# Side-chain changes in a minibinder against glycine cleavage system protein H

The target was bacterial glycine cleavage system protein H.

Target sequence: MAKHESAWKTMLNFYKAERAEEKAPMMYQDVWLKTKSHQRLILGLTDSAKAELTTVTAIDWPSVGTELAAGDPLVTLHGATTKKVVTTPFSGTVTAVNADLNTNPSPITTNVQKDNWLVKLRAQ

Starting binder: GEEELEVLFVNIIETKDGEKFVNVIVPLEDGHLPLLELSSKDIAEALGESEEYDPDEPFEVSLTKKNVRYTVRKDENGNYSVRQRPLN

Folding the sequences together gives this model.
Amino acid sequence: MAKHESAWKTMLNFYKAERAEEKAPMMYQDVWLKTKSHQRLILGLTDSAKAELTTVTAIDWPSVGTELAAGDPLVTLHGATTKKVVTTPFSGTVTAVNADLNTNPSPITTNVQKDNWLVKLRAQ
Amino acid sequence: GEEELEVLFVNIIETKDGEKFVNVIVPLEDGHLPLLELSSKDIAEALGESEEYDPDEPFEVSLTKKNVRYTVRKDENGNYSVRQRPLN
Repeated sequence: MAKHESAWKTMLNFYKAERAEEKAPMMYQDVWLKTKSHQRLILGLTDSAKAELTTVTAIDWPSVGTELAAGDPLVTLHGATTKKVVTTPFSGTVTAVNADLNTNPSPITTNVQKDNWLVKLRAQ
Repeated sequence: GEEELEVLFVNIIETKDGEKFVNVIVPLEDGHLPLLELSSKDIAEALGESEEYDPDEPFEVSLTKKNVRYTVRKDENGNYSVRQRPLN
């Protein structure tokens, strides 16, 4: 027998089927993950990892087309006196890097989490 | 045998073309986190259907990734489970 649905679920069914409600991004170590169709992944810097940073003056990016293995460096963040290596939990081929942060990395310490996406991968 | 894996993350993505993708992430003992992706068409093909399968309905399908066979199951309550079997 069909069960009574909550008001919010009834409202969703009424207006138009959307994609199933996307959950908050998965977080793993220093990165958050957003999945897309066709094995596409977006990895970004978590707010907890951001809180560890001081001023960031440069970022070492992987080249588009590079194959990364799980555990490999994803990016390296350079501050005045320290550096932080952010590793990837996923294997895949780099398809894009964040062009805005490539041009100017300093906002990484003040950006909201979603704006701190770093690298897009195609998973193997 | 088969070994049950913890399911860390499940997401269903619908493209603008209307195709749905089920993405499941499981942890392996070596620390790797494979992404198990099943499209509505993949599920339909595995179940012998001639059209797309609605992943909101229950299913159990297998896929092979890097010499491991994963069986992804969604039960009637919407709960996911994953089992693995190496292909040696």

All structures and effects described here came from computational prediction, and none was measured.

## Phenylalanine 9 to lysine

Changing the binder's phenylalanine 9 to lysine was predicted to diminish binding severely. Phe9, in the first strand, had rested against target Met26, and the mutant could not be placed reliably on the target. A charged side chain was probably a poor partner for the nonpolar methionine. The starting design remained the running best.

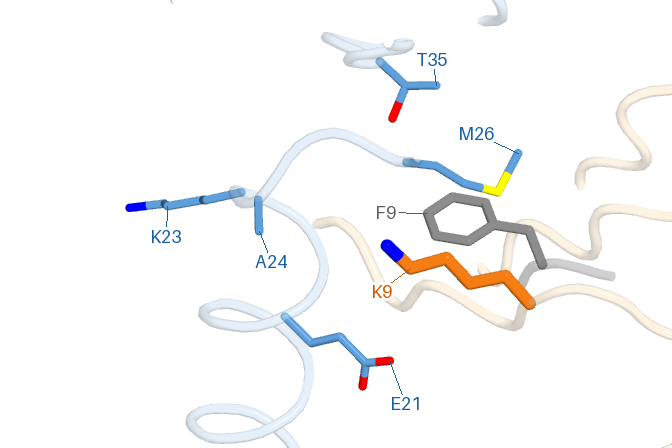
Phenylalanine 9 (gray, old) to lysine (orange, new), with target Glu21, Lys23, Ala24, Met26 and Thr35 in blue. Throughout, dashed lines are the polar contacts of just the one model drawn; the discussion ignores those that don't recur across predictions.

## Phenylalanine 9 to valine

The phenylalanine 9 to valine mutant was expected to be a weaker binder and was dropped. Valine still met target Met26, but the binder shifted its position. Nonpolar character alone seemed insufficient here, and the reach or broad face of the ring may have mattered too.

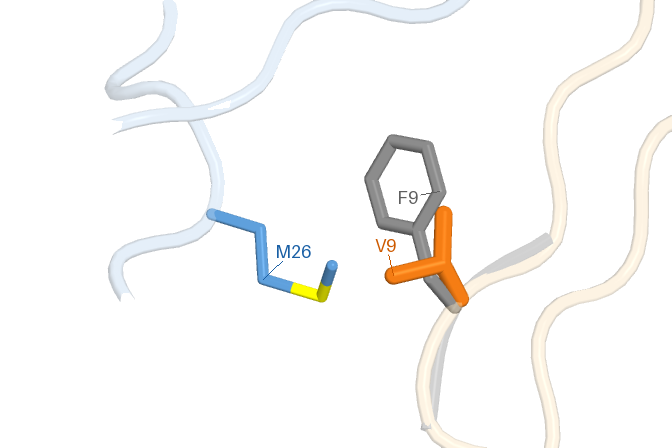
Phenylalanine 9 to valine beside target Met26, with the old binder superimposed on the new pose.

## Lysine 66 to asparagine

The calculation strongly disfavored changing lysine 66 to asparagine. This loop lysine had lain against target Gln124, and without it no dependable binding arrangement emerged. Asparagine is shorter and uncharged, so lost reach or lost charge could have been responsible. Lys66 was retained.

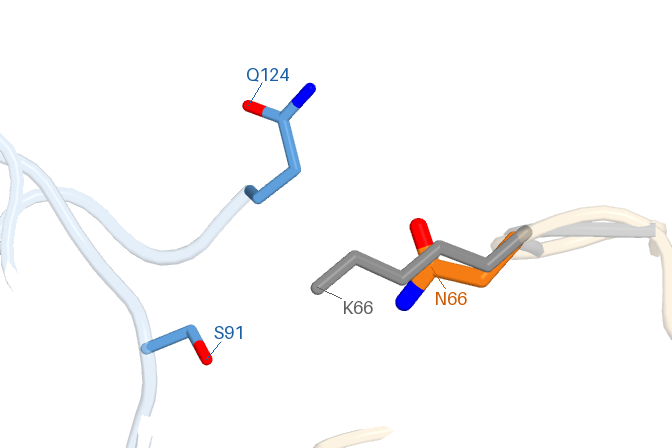
Lysine 66 to asparagine near target Ser91 and Gln124, with the mutant superimposed on the earlier pose.

## Glutamate 37 to serine

Changing glutamate 37 to serine was predicted to weaken binding greatly, and the mutant was discarded. From the third strand, Glu37 had nestled against target His38 and Gln39 and hydrogen-bonded to their backbone. The mutant's placement was uncertain, plausibly because serine was too short to grip that target loop as the carboxylate had.

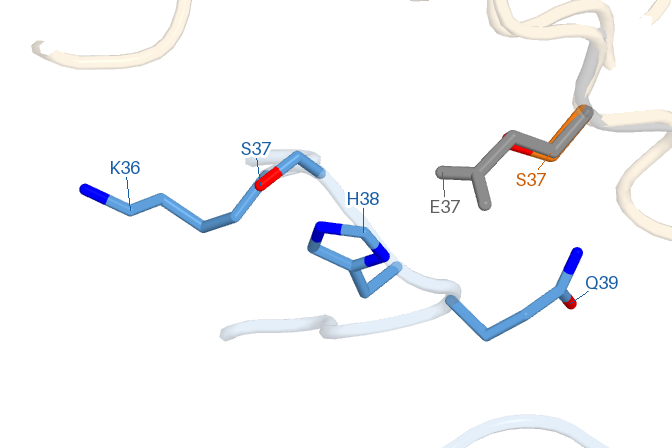
Glutamate 37 to serine, overlaid on the earlier pose, with target Lys36, Ser37, His38 and Gln39.

## Proline 27 to lysine

The change of proline 27 to lysine was predicted to boost binding, and this mutant became the running best. Pro27, in the second strand, had made no consistent contact with the target, and lysine only grazed target Tyr28. So light a touch hardly explained the gain. Removing proline, which lacks a backbone NH and often fits strands poorly, may have helped instead.

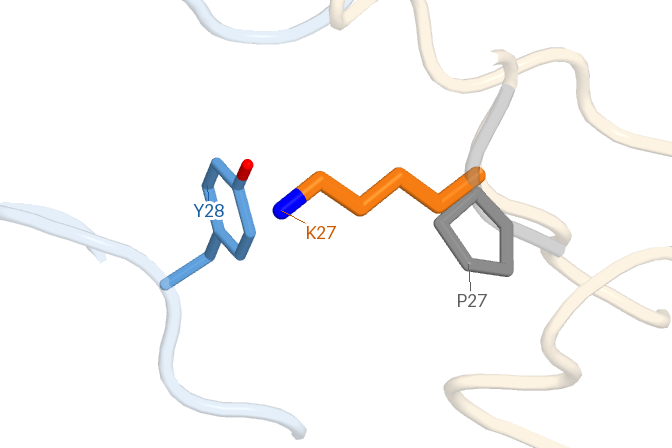
Proline 27 to lysine, shown with target Tyr28.

## Isoleucine 13 to threonine

A much weaker binder was expected from changing isoleucine 13 to threonine, so Ile13 stayed. In the first strand, it had leaned on target Thr35 and Lys36, whereas threonine hydrogen-bonded to target Ser37. Binder Glu37 gained a hydrogen bond to target Gln39, but binder Asn23 lost one to the backbone of target Lys36. The new polar contacts apparently could not make up for that bond and the isoleucine's nonpolar packing.

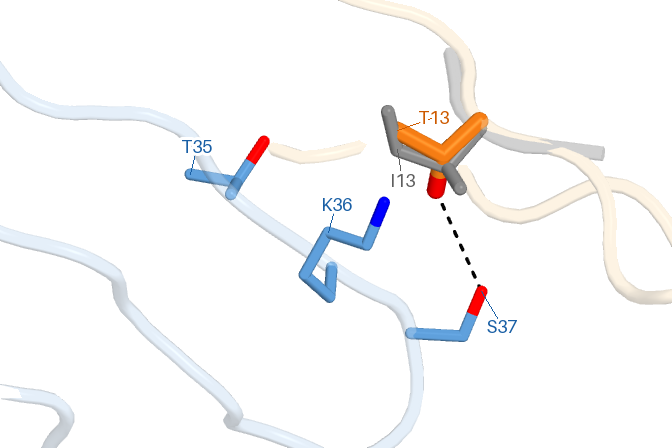
Isoleucine 13 to threonine, with target Thr35, Lys36 and Ser37.

## Asparagine 11 to glutamate

The asparagine 11 to glutamate change was favored by the calculation and joined Lys27 in the running best. Asn11, in the first strand, had hydrogen-bonded to target Thr35. The longer glutamate did so too and also reached that residue's backbone. Binder Asn23 gained a hydrogen bond to the same threonine and binder Ile13 met target Ser37, although binder Glu37 stopped packing against target Gln39. The benefit may have reflected this wider adjustment more than any single bond.

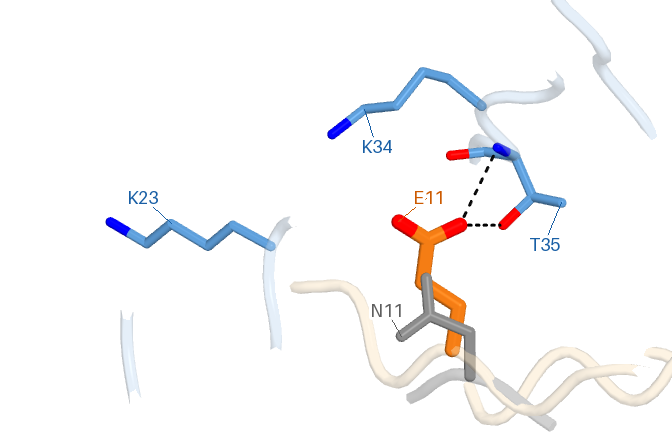
Asparagine 11 to glutamate, with target Lys23, Lys34 and Thr35.

## Proline 34 to alanine

Changing proline 34 to alanine was predicted to strengthen binding, and it was carried forward with Lys27 and Glu11. The proline had no lasting target contact, and alanine merely brushed target Phe90. More happened beside it in the binder's third strand: the Gly31 backbone hydrogen-bonded to target Tyr28, His32 settled against target Ala70, and Leu33 formed a backbone-to-backbone hydrogen bond with target Pro89. Binder Ile13 lost its contact with target Ser37. Relief from proline's constraint probably let the strand fit the target more closely.

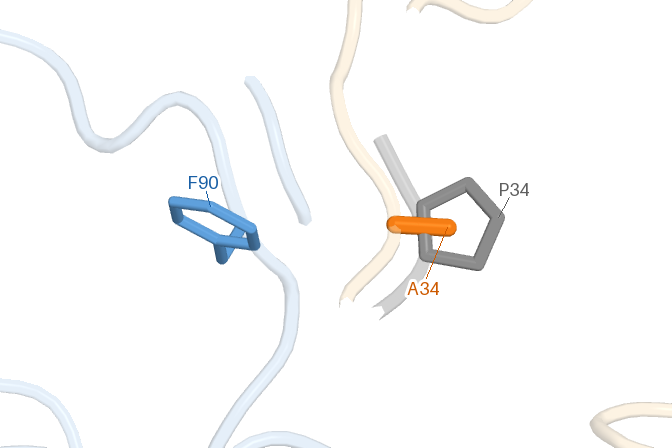
Proline 34 to alanine, shown with target Phe90.

## Alanine 34 to threonine

Predicted binding was essentially unchanged by alanine 34 to threonine, and alanine was kept. Threonine skimmed target Phe90, as alanine had, and also target Gln124, while binder Lys65 lost its hydrogen bond to target Gln39. The side chain at position 34 seemed too peripheral to contribute much.

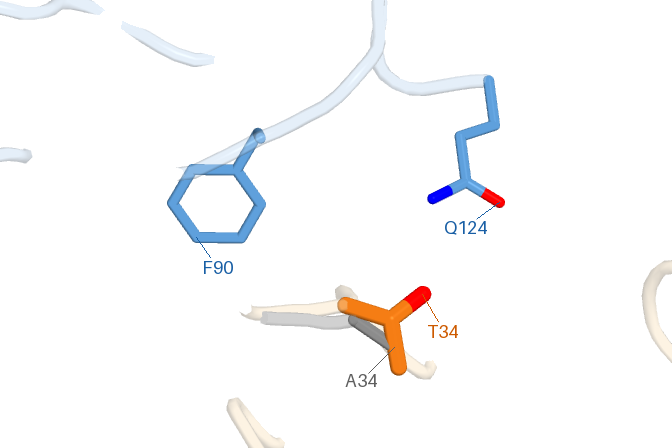
Alanine 34 to threonine near target Phe90 and Gln124, with the old binder overlaid on the new pose.

## Glutamate 11 to threonine

The calculation neither favored nor disfavored glutamate 11 to threonine, so Glu11 remained. The glutamate's hydrogen bonds to target Thr35 gave way to faint contacts with target Glu21 and Thr35, and the binder moved. The contacts did not explain why this cost so little, though the altered pose may have compensated.

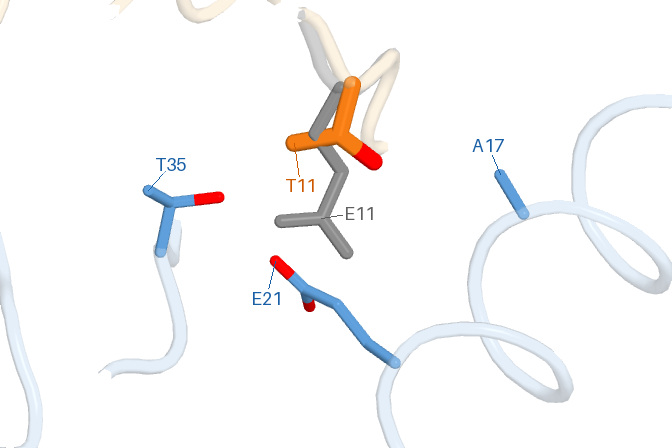
Glutamate 11 to threonine near target Ala17, Glu21 and Thr35, with the old binder overlaid on the new pose.

## Leucine 33 to phenylalanine

With its leucine 33 changed to phenylalanine, the binder was expected to bind about as well as the running best, which was retained. The ring preserved leucine's contacts with target Tyr28, Pro89 and Phe90 and added target Met26, and the backbone bond to Pro89 held. However, target Tyr28 lost its packing with binder Leu8 and its hydrogen bond to binder Gly31, and binder Glu37 no longer pressed on target Gln39. Gains and losses appeared to cancel.

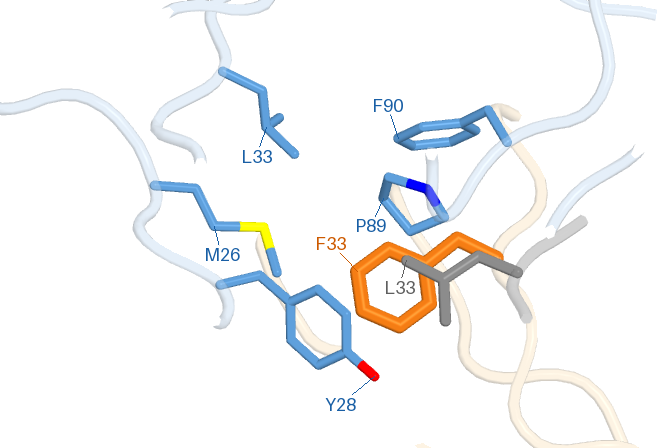
Binder leucine 33 to phenylalanine, with the target's Met26, Tyr28, Leu33, Pro89 and Phe90.

## Isoleucine 25 to methionine

Changing isoleucine 25 to methionine was predicted to diminish binding sharply, and Ile25 was kept. Both side chains reached from the second strand to the target's nonpolar Met26, Leu33 and Phe90. The losses lay elsewhere: binder Glu11 no longer bonded to the backbone of target Thr35, and binder Lys65 stopped packing against target Gln124. The compact, branched isoleucine may have seated the binder in a way that the longer, more flexible methionine could not.

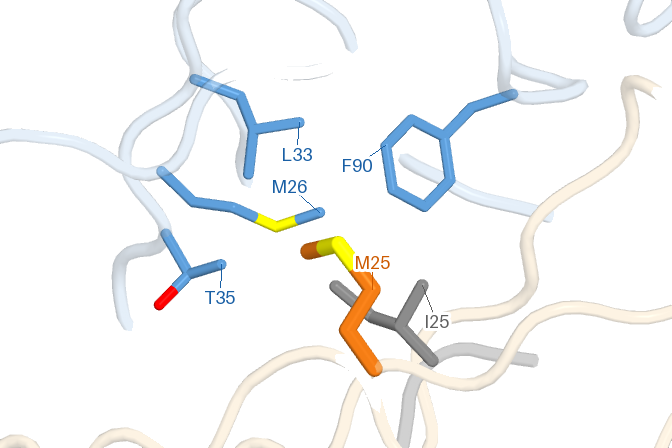
Isoleucine 25 to methionine, with the target's Met26, Leu33, Thr35 and Phe90.

## Histidine 32 to proline

The histidine 32 to proline change made little difference to predicted binding and was not adopted. Either residue lay against target Ala70, suggesting that this contact did not need histidine's ring. Binder Ile13 picked up target Ser37, while the hydrogen bond from binder Gly31 to target Tyr28 disappeared. Binder Glu37 and Lys65 also lost their packing with target Gln39 and Gln124, respectively.

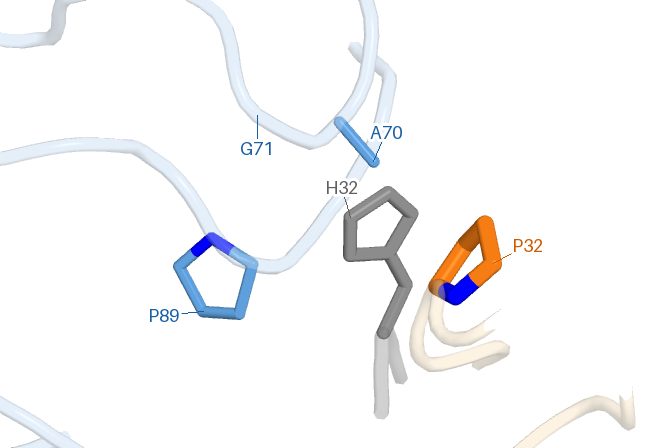
Histidine 32 to proline, with target Ala70, Gly71 and Pro89.

## Glutamate 37 to isoleucine

The glutamate 37 to isoleucine mutant was heavily disfavored by the calculation and was set aside. Isoleucine kept contact with target Gln39 but lost target His38 and all of glutamate's hydrogen bonds to that loop. Binder Phe21 also parted from His38, and hydrogen bonds vanished between binder Glu11 and the target Thr35 backbone and between binder Lys65 and target Gln39. The carboxylate seemed to anchor a wider set of contacts.

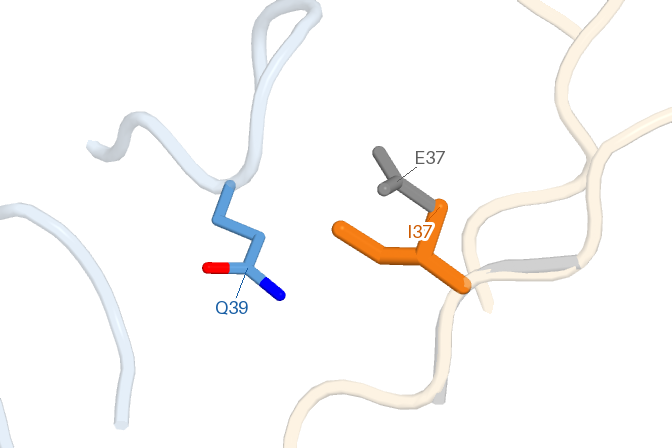
Glutamate 37 to isoleucine beside target Gln39, with the old binder superimposed on the new pose.

## Alanine 34 to valine

Changing alanine 34 to valine was predicted to leave binding much as it was, so the running best stood. Like alanine, valine made only glancing contact with target Phe90. The similar results for alanine, threonine and valine supported the idea that the earlier gain came from removing proline.

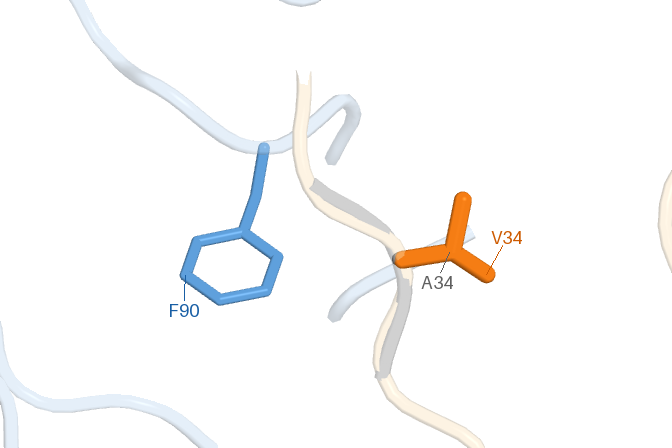
Alanine 34 to valine beside target Phe90, with the old binder overlaid on the new pose.

## Asparagine 23 to aspartate

A binder of similar strength was expected from asparagine 23 to aspartate, and Asn23 stayed. At this second-strand position, aspartate still lay against target Thr35 and hydrogen-bonded to it, but lacked asparagine's bond to the backbone of target Lys36. Binder Glu11 also lost its hydrogen bonds to Thr35, perhaps through repulsion between the carboxylates. Those Glu11 bonds again appeared dispensable.

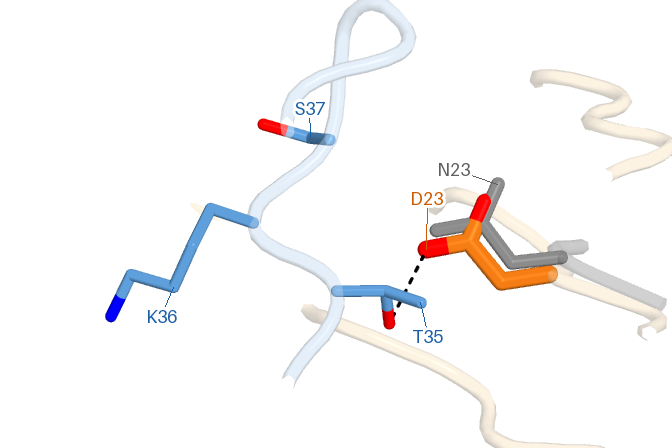
Asparagine 23 to aspartate, with target Thr35, Lys36 and Ser37.

## Glutamate 37 to phenylalanine

The change of glutamate 37 to phenylalanine was predicted to weaken binding and was not kept. The ring spread over target Ser37, His38 and Gln39 but replaced none of glutamate's hydrogen bonds. Binder Glu11 lost its bond to the target Thr35 backbone, and binder Lys65 its bond to target Gln39. Broader packing may have been why phenylalanine cost less than serine or isoleucine.

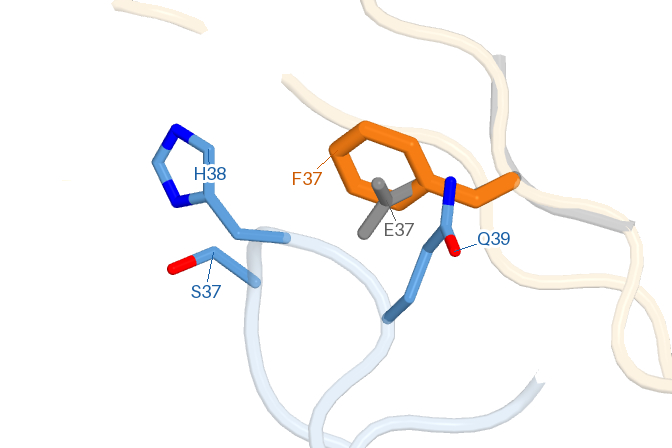
Glutamate 37 to phenylalanine near target Ser37, His38 and Gln39, with the old binder overlaid on the new pose.

## The final design

The overall best design combined proline 27 to lysine, asparagine 11 to glutamate and proline 34 to alanine. It was expected to be a much stronger binder than the starting design, and its interface was predicted with confidence.

Final binder: GEEELEVLFVEIIETKDGEKFVNVIVKLEDGHLALLELSSKDIAEALGESEEYDPDEPFEVSLTKKNVRYTVRKDENGNYSVRQRPLN

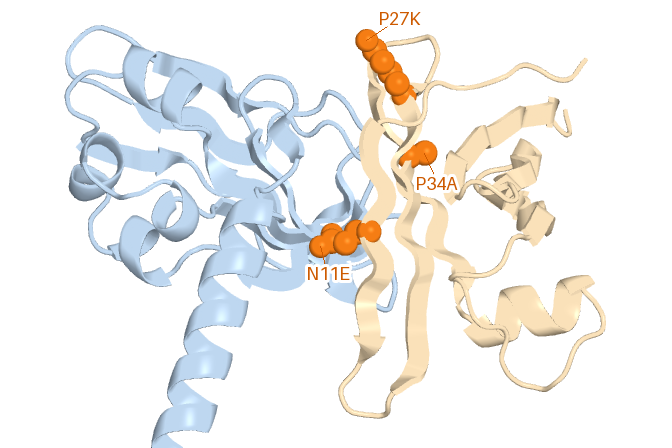
The whole final complex, with the target pale blue, the binder pale orange and the side chains that differ from the start as orange spheres.

## What the predictions favored

The predictions favored a binder whose strands laid well-fitted nonpolar side chains over the target's Met26, Tyr28, Leu33 and Phe90. On the binder, this meant an aromatic ring at position 9, isoleucine at 25, and either leucine or phenylalanine at 33. Binder Leu8 and Leu35 extended this packing, though neither was varied. Binder Ile13 supplied a further nonpolar contact against target Thr35 and Lys36.

Among the binder's polar residues, the clearest preferences were for glutamate at 37, hydrogen-bonded to target His38 and Gln39, and lysine at 66, which in the final design lay against target Gln124 and bonded to target Ser91. There was more latitude around target Thr35, where glutamate or threonine served at binder position 11 and asparagine or aspartate at 23.

The calculations argued against proline at binder positions 27 and 34, although it was tolerated at 32. They also disfavored lysine or valine at 9, threonine at 13, methionine at 25, asparagine at 66, and every tested replacement for the carboxylate at 37.